How can an antibody grip a surface that mixes oily side chains with charged ones? Covering the first is usually rewarding, but covering the second costs them their water unless a polar partner replaces it. This site on an antibiotic biosynthesis monooxygenase has both kinds, spread over helices, strands and a loop.

Target: MKKLGLLITVKAKKEKGDDVKAFLSNAVNLAREEKETITWYSFQIDESTFGIFDTFEDESGREAHLNGKIAKELMENAPELLAEEPSIKKIDVMSSK

Starting antibody Fv: VH: EVQLVESGGGLVQPGGSLRLSCAASEFFGPFSRDSWVRQAPGKGLEWVSVILGSDNTRYADSVKGRFTISRDSSKNTLYLQMNSLRAEDTAVYYCARYDWVDNDDYWGQGTLVTVSS VL: DIQMTQPPSPLFASVGDRVTITCRASQSIGNLLAWYQQKPGKAPKLLIYKASNLQSGVPSRFSGSGSETEFTLTISSLQPDDFATYYCQQNKRYPYTFGQGTKVEIK

Predicted starting complex, target first:
């Protein structure tokens, strides 16, 4: 069965990396409430670069996530926490285990 | 595809008020921004205001305190309330939406505001 | 505010020319620069985002380069459809200011 995904990447402002890390670490609690989100990972690439990778069965689930509480709260805090606008890419999942 | 249509432009006297509307064919999302950009006759583009999907707003110094950006999500409509209008506010006003998900950029056709005695 | 400076208009060119338009920021903006094309009576159209990424549907003759404070839009072989005004805009810090525009006119 073909799954859909999102890859979200954010850049923290200088000295805000720990705040972004805390936000993303706690966001899993909101992700667990999203019934159409199949998998959800938050990650850190370096001291200022973080992201989310998640998967959905269909477009309906992906749209629900894009308009969900995590997205809203991230963007409410973006002016204080993020150095630039987020990068968001829609993904077709080719394979997984 | 998002379609944006401005309305509400017209002739107004200095000190007057006008409300611009921008009807959108798609819902507002958290990962987008809606902006007003204006262009005085024969001049370049000037950023005026933005509202984020989170409802955070920002304004250019030239309009701060006089203009208010807002939206009504139930009507998919963006507004610009313009008070204390001045001659230098004369311009075509565009609404624009940038959606970060696919880097989609949408603009309306513009609506002309003329501030003159 | 971050000021964006473009060369004076007009820039005269012929079909087939390589056209280069520059944009200078008053302070570093990383790669957070967009290029727009505007024709008379029309809304602007996004060509390039984040300095070098070509927008979907934009011809490959358009390219962007630069970082920090100096940026370039290049049209490798000017076509009749490319006579227009080009604006840079920084997306680093509000207000997201535009350059004053560079009009490309037929020589």
């Amino acid at each position: 069965m073909k799954k859909l995904g999102l890859l979200i990447t954010v850049k923290a402002k200088k000295e805000k990396g720990d705040d972004v890390k805390a936000f993303l670490s706690n966001a899993v609690n909101l992700a667990r409430e999203e019934k159409e989100t199949i998998t959800w990972y938050s990650f850190q690439i370096d001291e200022s670069t973080f992201g989310i990778f998640d998967t959905f069965e269909d477009e309906s689930g992906r749209e629900a996530h894009l308009n969900g509480k995590i997205a809203k709260e991230l963007m409410e805090n973006a002016p204080e926490l993020l150095a630039e606008e987020p990068s968001i890419k829609k993904i077709d999942v080719m394979s997984s285990k | 595809e998002v379609q944006l249509v401005e309305s509400g432009g017209g002739l107004v006297q200095p000190g007057g008020s006008l409300r611009l509307s921008c009807a959108a064919s798609e819902f507002f999302g958290p990962f987008s921004r809606d902006s007003w950009v204006r262009q005085a006759p024969g001049k370049g583009l000037e950023w005026v205001s933005v509202i984020l999907g989170s409802d955070n707003t920002r304004y250019a110094d030239s309009v701060k305190g006089r203009f208010t950006i807002s939206r009504d999500s139930s009507k998919n409509t963006l507004y610009l309330q313009m008070n204390s209008l001045r001659a230098e506010d004369t311009a075509v006003y565009y609404c624009a939406r940038y959606d970060w998900v696919d880097n989609d950029d949408y603009w309306g056709q513009g609506t002309l505001v003329t501030v003159s005695s | 505010d971050i000021q964006m400076t473009q060369p004076p208009s007009p820039l005269f060119a012929s079909v087939g020319d390589r056209v280069t338009i520059t944009c200078r920021a008053s302070q570093s903006i990383g790669n957070l620069l967009a290029w727009y094309q505007q024709k008379p009576g029309k809304a602007p159209k996004l060509l390039i985002y984040k300095a070098s990424n070509l927008q979907s549907g934009v011809p490959s003759r358009f390219s962007g380069s630069g970082s920090e404070t100096e940026f370039t839009l290049t049209i490798s072989s000017l076509q009749p459809d490319d006579f227009a005004t080009y604006y840079c805009q920084q997306n680093k810090r509000y207000p997201y200011t535009f350059g004053q525009g560079t009009k490309v006119e037929i020589k």

All structures and outcomes here are computed, and none has been measured. Numbering is sequential along each chain. Antibody residues are marked VH or VL, and unmarked residues are the target's.

At the start, VH Phe31 in CDR-H1 sits among Ile8, Leu66, Ala71, Leu74, Met75 and Ile88. In CDR-H3, VH Trp100 and VH Val101 cover neighbouring ground, while VH Arg33 pairs with Glu85.

## Step 1: VH 54 and 98

Do asparagine in place of VH Ser54 and phenylalanine in place of VH Tyr98 undermine the starting design?

Result: Yes, predicted binding weakens, and both are dropped. Position 54 in CDR-H2 still only grazes Glu76, now also Met75, and position 98 remains marginal at Glu85. VH Asp102 gains a hydrogen bond to the Lys90 backbone, but VH Phe31 loses Ile8. Poorer hydrophobic packing may be the cost.

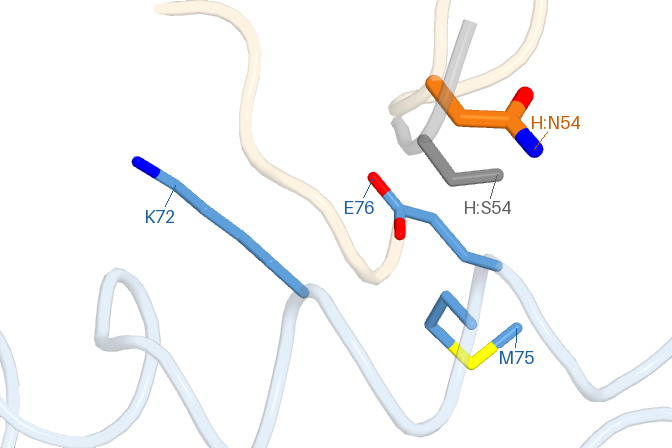
Asparagine in place of VH Ser54 near Lys72, Met75 and Glu76, with the old side chain gray, the new orange and target residues blue. The close-ups each come from a single predicted structure, whose polar contacts are dashed; the discussion ignores those that don't recur across predictions.

## Step 2: VH 54 and 58

Do phenylalanine in place of VH Ser54 and valine in place of VH Arg58 hurt binding?

Result: Yes, predicted binding falls sharply, and neither is kept. The original CDR-H2 residues only brush Glu76 and Pro79, respectively. The variant cannot be placed reliably on the target, so contacts offer no explanation.

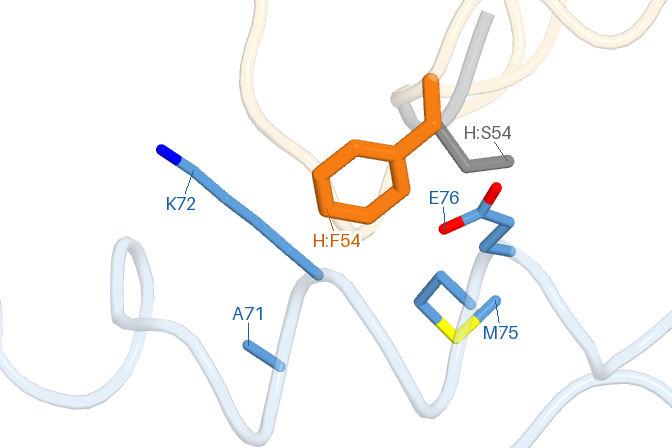
Phenylalanine in place of VH Ser54 near Ala71, Lys72, Met75 and Glu76.

## Step 3: VH 29 and VL 96

Evaluate lysine in place of VH Gly29 with arginine in place of VL Tyr96: better, worse or equivalent?

Result: Equivalent in the model, so the starting design stays. VH Lys29 forms a salt bridge with Glu63, where glycine merely skimmed Asn67. VL Arg96 in CDR-L3 trades tyrosine's packing and hydrogen bond with Glu85 for a salt bridge. VH Trp100 gains Ile88 but loses its hydrogen bond to Glu85. The new ion pairs may only repay what they displace.

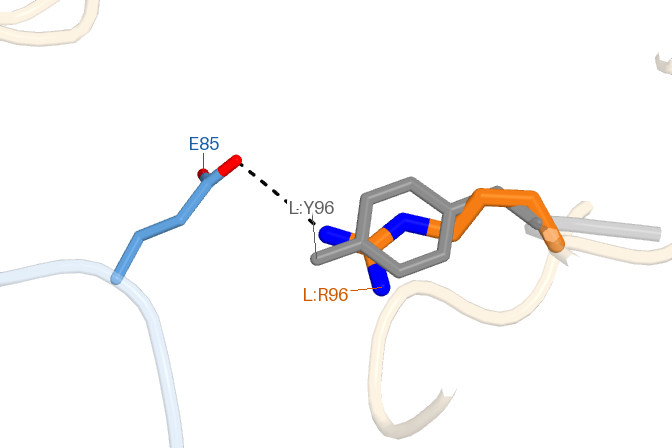
Arginine in place of VL Tyr96 beside Glu85.

## Step 4: VH 52

What is the verdict on tyrosine in place of VH Leu52?

Result: Favourable, with a large predicted gain, making this the best design so far. Leucine has no lasting hold on the target, whereas tyrosine reaches from CDR-H2 to pack against Pro79. Aromatic faces suit proline rings, which probably explains much of the benefit. VH Asp102 also gains a hydrogen bond to the Lys90 backbone.

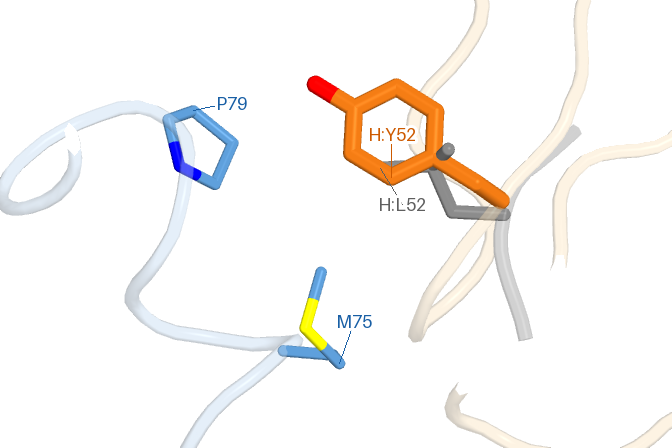
Tyrosine in place of VH Leu52 near Met75 and Pro79.

## Step 5: VL 94

Does arginine in place of VL Tyr94 undermine the best design so far?

Result: Yes, badly in the prediction, and tyrosine stays. Here the CDR-L3 tyrosine hydrogen-bonds to Glu85, while arginine finds no stable partner. VH Asp102 loses hydrogen bonds to the Ile88 and Lys90 backbones, and VH Phe27 leaves Asn67. New salt bridges from VH Asp102 to Lys90 and VL Lys92 to Glu84 apparently cannot compensate.

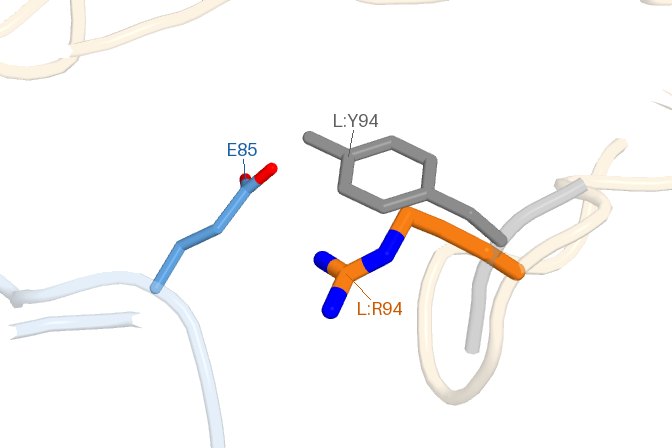
Arginine in place of VL Tyr94 near Glu85.

## Step 6: VH 55 and 100

Do serine in place of VH Asp55 and phenylalanine in place of VH Trp100 hurt binding?

Result: No, they improve predicted binding, and both carry forward. Phenylalanine keeps tryptophan's packing on Met75, Glu85 and Pro86, without its hydrogen bonds to Glu85 and the Ile88 backbone. VH Tyr52 now packs on Met75 and Glu85 and hydrogen-bonds to the latter, although a few contacts elsewhere lapse. Serine brushes Glu76, which aspartate did not engage. The smaller ring may make room for tyrosine, and removing a negative charge may ease repulsion, but the effects cannot be separated.

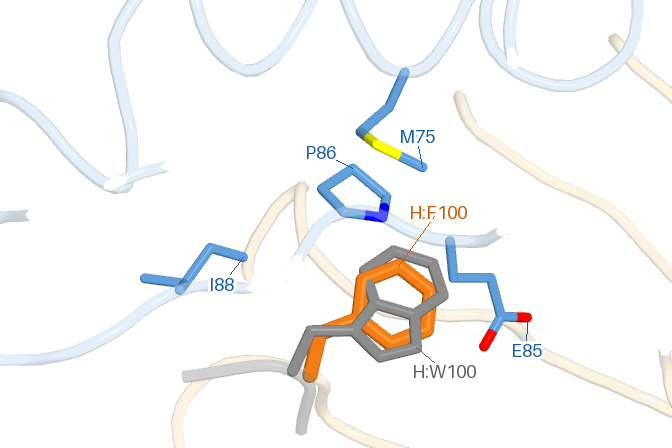
Phenylalanine in place of VH Trp100 among Met75, Glu85, Pro86 and Ile88.

## Step 7: VH 102

Is the design better, worse or equivalent with glutamate in place of VH Asp102?

Result: Equivalent by prediction, so aspartate stays. The longer CDR-H3 side chain turns a glancing contact with Lys90 into a salt bridge. Giving up water and flexibility may cancel the attraction.

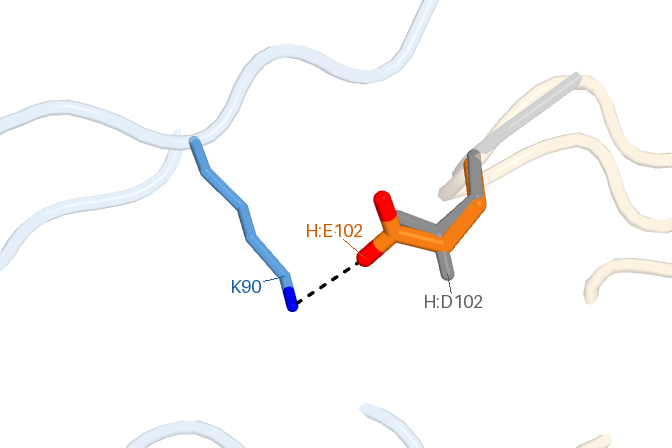
Glutamate in place of VH Asp102 beside Lys90.

## Step 8: VH 55

What is the verdict on tyrosine in place of VH Ser55?

Result: Neutral, with predicted binding about unchanged, and serine stays. Tyrosine packs on Glu76 and hydrogen-bonds to it through its own backbone, improving on serine's light touch. However, VH Ser54 loses a hydrogen bond to that glutamate, suggesting an even trade.

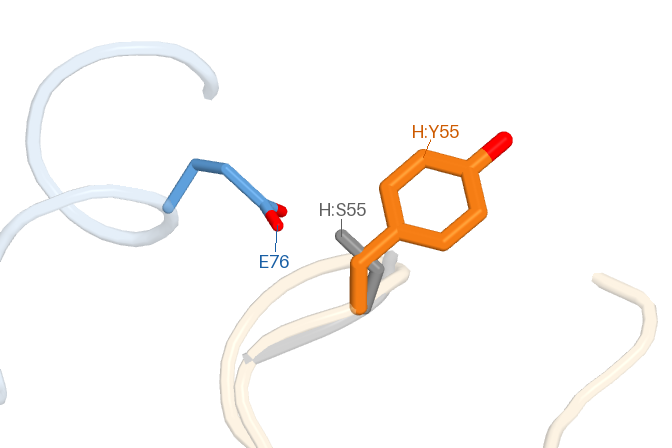
Tyrosine in place of VH Ser55 beside Glu76.

## Step 9: VH 32, VH 54 and VL 55

Do glycine in place of VH Ser32, glutamate in place of VH Ser54 and leucine in place of VL Gln55 undermine the interface?

Result: No, they are predicted to strengthen it, and all three are kept. VH Gly32 edges up to Met75, which serine did not reach. VH Glu54 retains the backbone hydrogen bond to Glu76 but loses serine's side-chain bond. VL position 55 in CDR-L2 stays out of contact. VH Asn56 adds a backbone hydrogen bond to Glu76, and VH Phe27 regains Asn67. The loops may settle better, though no single mutation can be credited.

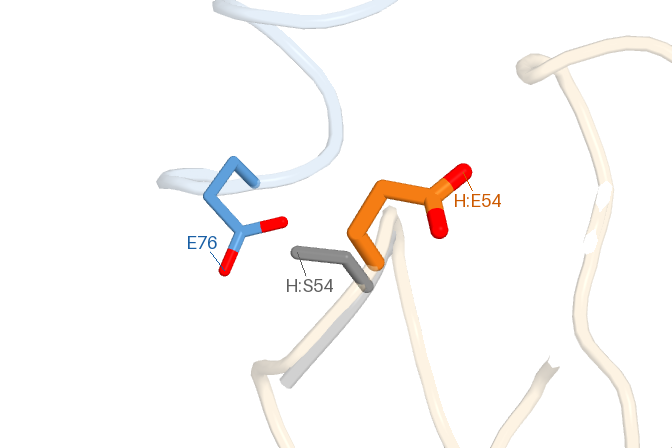
Glutamate in place of VH Ser54 beside Glu76.

## Step 10: VH 30 and 52

Do tryptophan in place of VH Pro30 and phenylalanine in place of VH Tyr52 hurt binding?

Result: No, predicted binding is essentially unchanged, and neither is adopted. Tryptophan preserves proline's packing on Asn67, Ala71 and Lys72, adding hydrogen bonds to the Leu66 and Asn67 backbones. Phenylalanine holds Met75 and Pro79 but, lacking the hydroxyl, loses Glu85. VL Asn91 bonds to that glutamate instead, and VL Tyr94 packs on Pro79. The hydroxyl seems replaceable, at least in this combination.

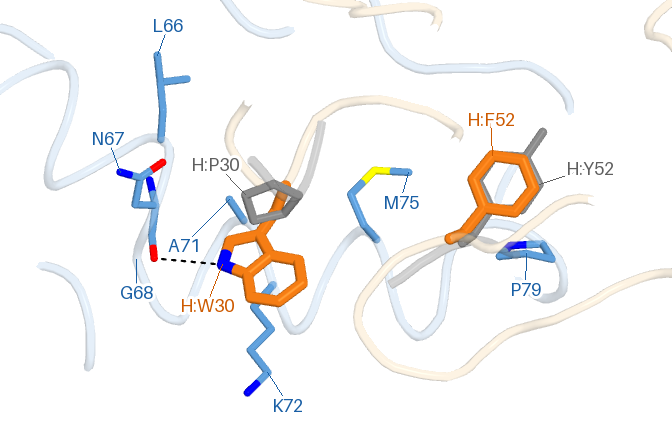
Tryptophan in place of VH Pro30 and phenylalanine in place of VH Tyr52, near Leu66, Asn67, Ala71, Lys72, Met75 and Pro79.

## Step 11: VH 33, VH 101 and VL 32

Evaluate asparagine in place of VH Arg33, tryptophan in place of VH Val101 and lysine in place of VL Leu32: better, worse or equivalent?

Result: Much worse in the model, and all are discarded. Short, neutral asparagine gives up arginine's packing and salt bridge with Glu85, and VH Tyr52 loses that residue too. Tryptophan adds Leu6 to valine's contacts with Leu66, Ile88 and Lys90. Lysine in CDR-L1 swaps packing on Glu84 for a hydrogen bond to the Ala83 backbone. Stripping Glu85 of partners is a plausible cause, though not an isolated one.

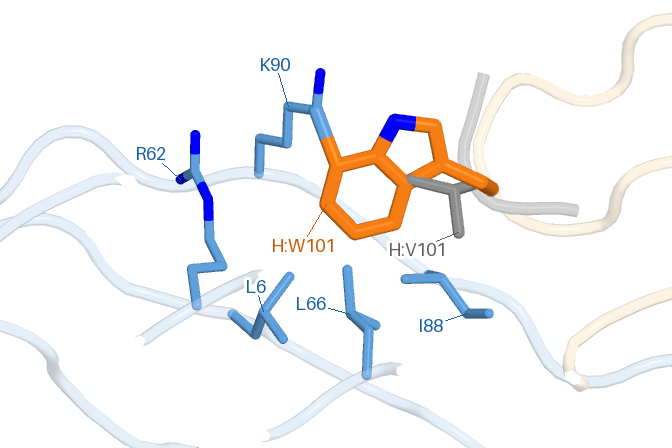
Tryptophan in place of VH Val101 among Leu6, Arg62, Leu66, Ile88 and Lys90.

## Step 12: VH 32 and VL 32

What is the verdict on proline in place of VH Gly32 with methionine in place of VL Leu32?

Result: Unfavourable, with far weaker predicted binding, so neither stays. Methionine packs on Glu84 as leucine does, while proline loses glycine's slight contact with Met75. VH Phe31 comes away from Ile8 and Leu74, and VH Phe100 from Pro86, despite new contacts elsewhere with Asn67 and Glu76. Proline's rigid backbone may unseat the neighbouring ring.

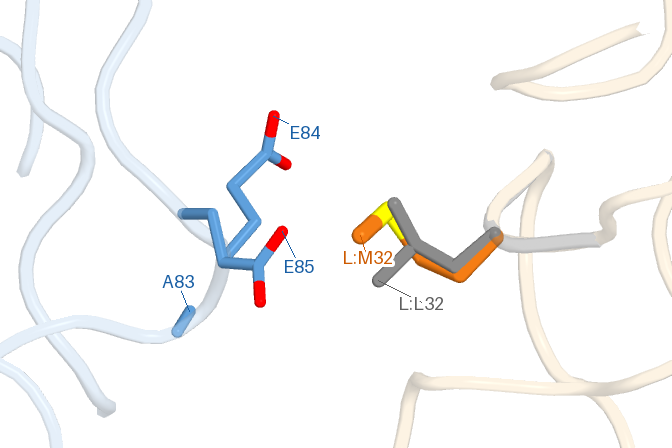
Methionine in place of VL Leu32 near Ala83, Glu84 and Glu85.

## Step 13: VH 31, 58 and 101

Do tyrosine in place of VH Phe31, tyrosine in place of VH Arg58 and leucine in place of VH Val101 undermine the best design so far?

Result: Yes, severely in the prediction, and all are dropped. VH Tyr31 keeps every neighbour but brings a hydroxyl into oily surroundings. VH Tyr58 only grazes Pro79, forfeiting the salt bridge arginine now makes with Glu80. Leucine holds Ile88 and Lys90 but loses Leu66. Nearby hydrogen bonds reshuffle, with VH Asn56 losing Glu80. Any of these could contribute.

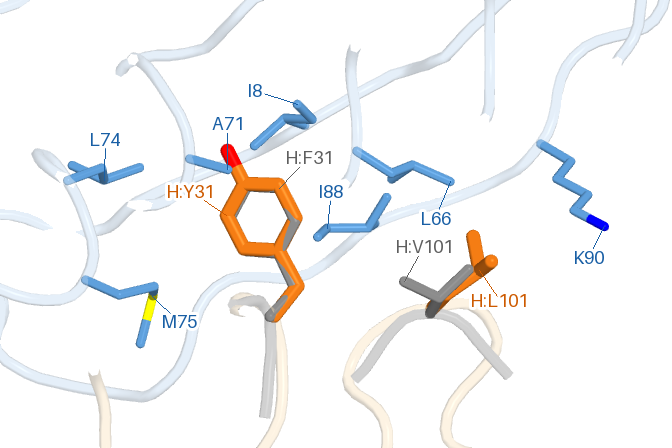
Tyrosine in place of VH Phe31 and leucine in place of VH Val101, among Ile8, Leu66, Ala71, Leu74, Met75, Ile88 and Lys90.

## Step 14: VH 27

Does tryptophan in place of VH Phe27 hurt binding?

Result: No, predicted binding holds about level, and phenylalanine stays. Its packing on Asn67 dwindles to a light touch with tryptophan, suggesting that this CDR-H1 contact contributes little.

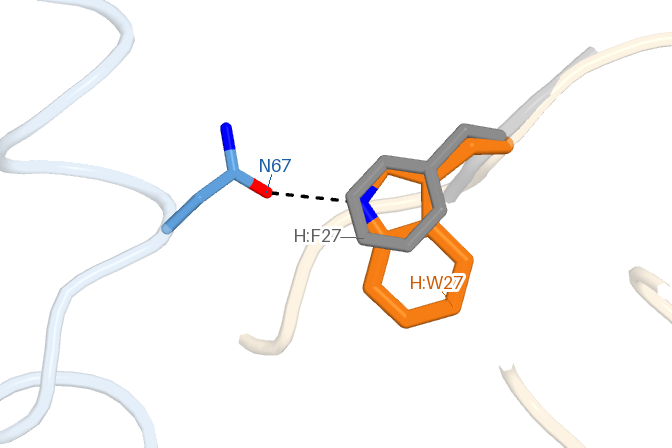
Tryptophan in place of VH Phe27 near Asn67.

## Step 15: VH 55 and 100

Is the design better, worse or equivalent with isoleucine in place of VH Ser55 and tyrosine in place of VH Phe100?

Result: Worse by prediction, and neither is kept. Isoleucine keeps the backbone hydrogen bond to Glu76 but cannot make the side-chain bond serine now provides. Tyrosine matches phenylalanine's packing on Met75, Glu85, Pro86 and Ile88, with no bond for its hydroxyl. Either the lost bond or the unpaired hydroxyl could be responsible.

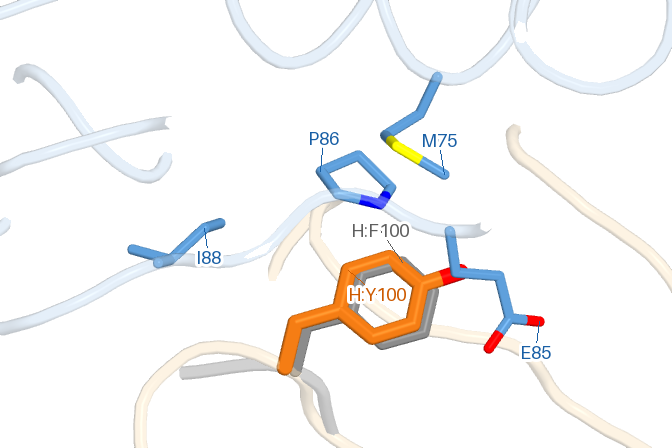
Tyrosine in place of VH Phe100 among Met75, Glu85, Pro86 and Ile88.

## Step 16: VH 31, VH 100 and VL 91

What is the verdict on isoleucine in place of VH Phe31, tryptophan in place of VH Phe100 and serine in place of VL Asn91?

Result: Unfavourable, with a large predicted loss, and all are discarded. Isoleucine keeps Ala71, Met75 and Ile88 but misses Ile8, Leu66 and Leu74. Tryptophan hydrogen-bonds to Glu85 yet loses Ile88, and serine gives up a faint contact with Glu85. VH Tyr52 also loses Met75, and VH Val101 loses Ile88. An underfilled hydrophobic patch is the likely problem.

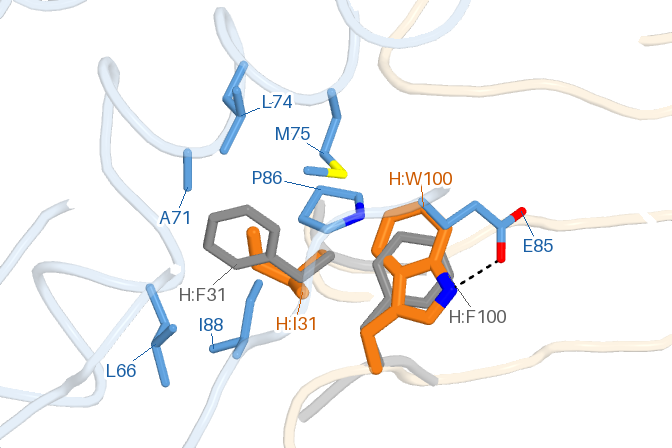
Isoleucine in place of VH Phe31 and tryptophan in place of VH Phe100, among Leu66, Ala71, Leu74, Met75, Glu85, Pro86 and Ile88.

## What this target wants

The best design comes from step 9, with a confidently modelled interface and far better predicted binding than the start. It carries VH Gly32, Tyr52, Glu54, Ser55 and Phe100, plus VL Leu55.

Final design: VH: EVQLVESGGGLVQPGGSLRLSCAASEFFGPFGRDSWVRQAPGKGLEWVSVIYGESNTRYADSVKGRFTISRDSSKNTLYLQMNSLRAEDTAVYYCARYDFVDNDDYWGQGTLVTVSS VL: DIQMTQPPSPLFASVGDRVTITCRASQSIGNLLAWYQQKPGKAPKLLIYKASNLLSGVPSRFSGSGSETEFTLTISSLQPDDFATYYCQQNKRYPYTFGQGTKVEIK

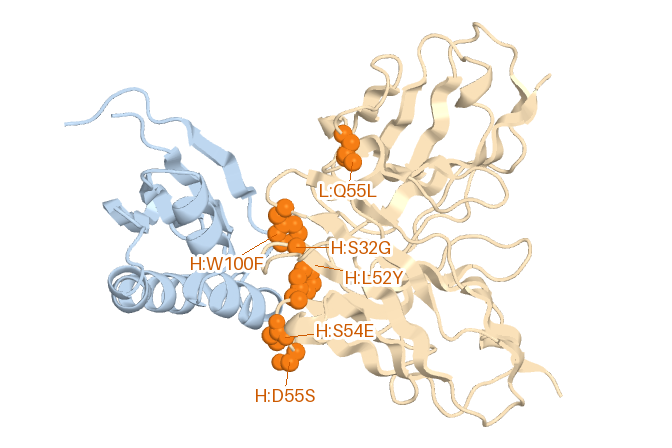
The final complex, with the target pale blue, the antibody pale orange and side chains that differ from the start as orange spheres.

The predictions favour a hydrophobic centre: phenylalanine at VH 31 and VH 100 around Met75 and Ile88, with compact VH Val101 beside them. An aromatic ring at VH 52 against Pro79 has the clearest support, since tyrosine there brings a large gain on its own.

Around that centre, they favour well-placed partners for the glutamates. VH Arg33 and VH Tyr52 meet Glu85, VH Arg58 meets Glu80, VL Lys50 meets Glu84, and the loop from VH 54 to 56 hydrogen-bonds to Glu76, largely through its backbone.

Extra salt bridges and bulkier rings at the edges bring no clear predicted gain. Arginine at VL 94 is disfavoured outright. With less certainty, because these mutations come in groups, the predictions advise against hydroxyls on the central phenylalanines, a smaller residue at VH 31, proline at VH 32, and removing the arginines at VH 33 or VH 58.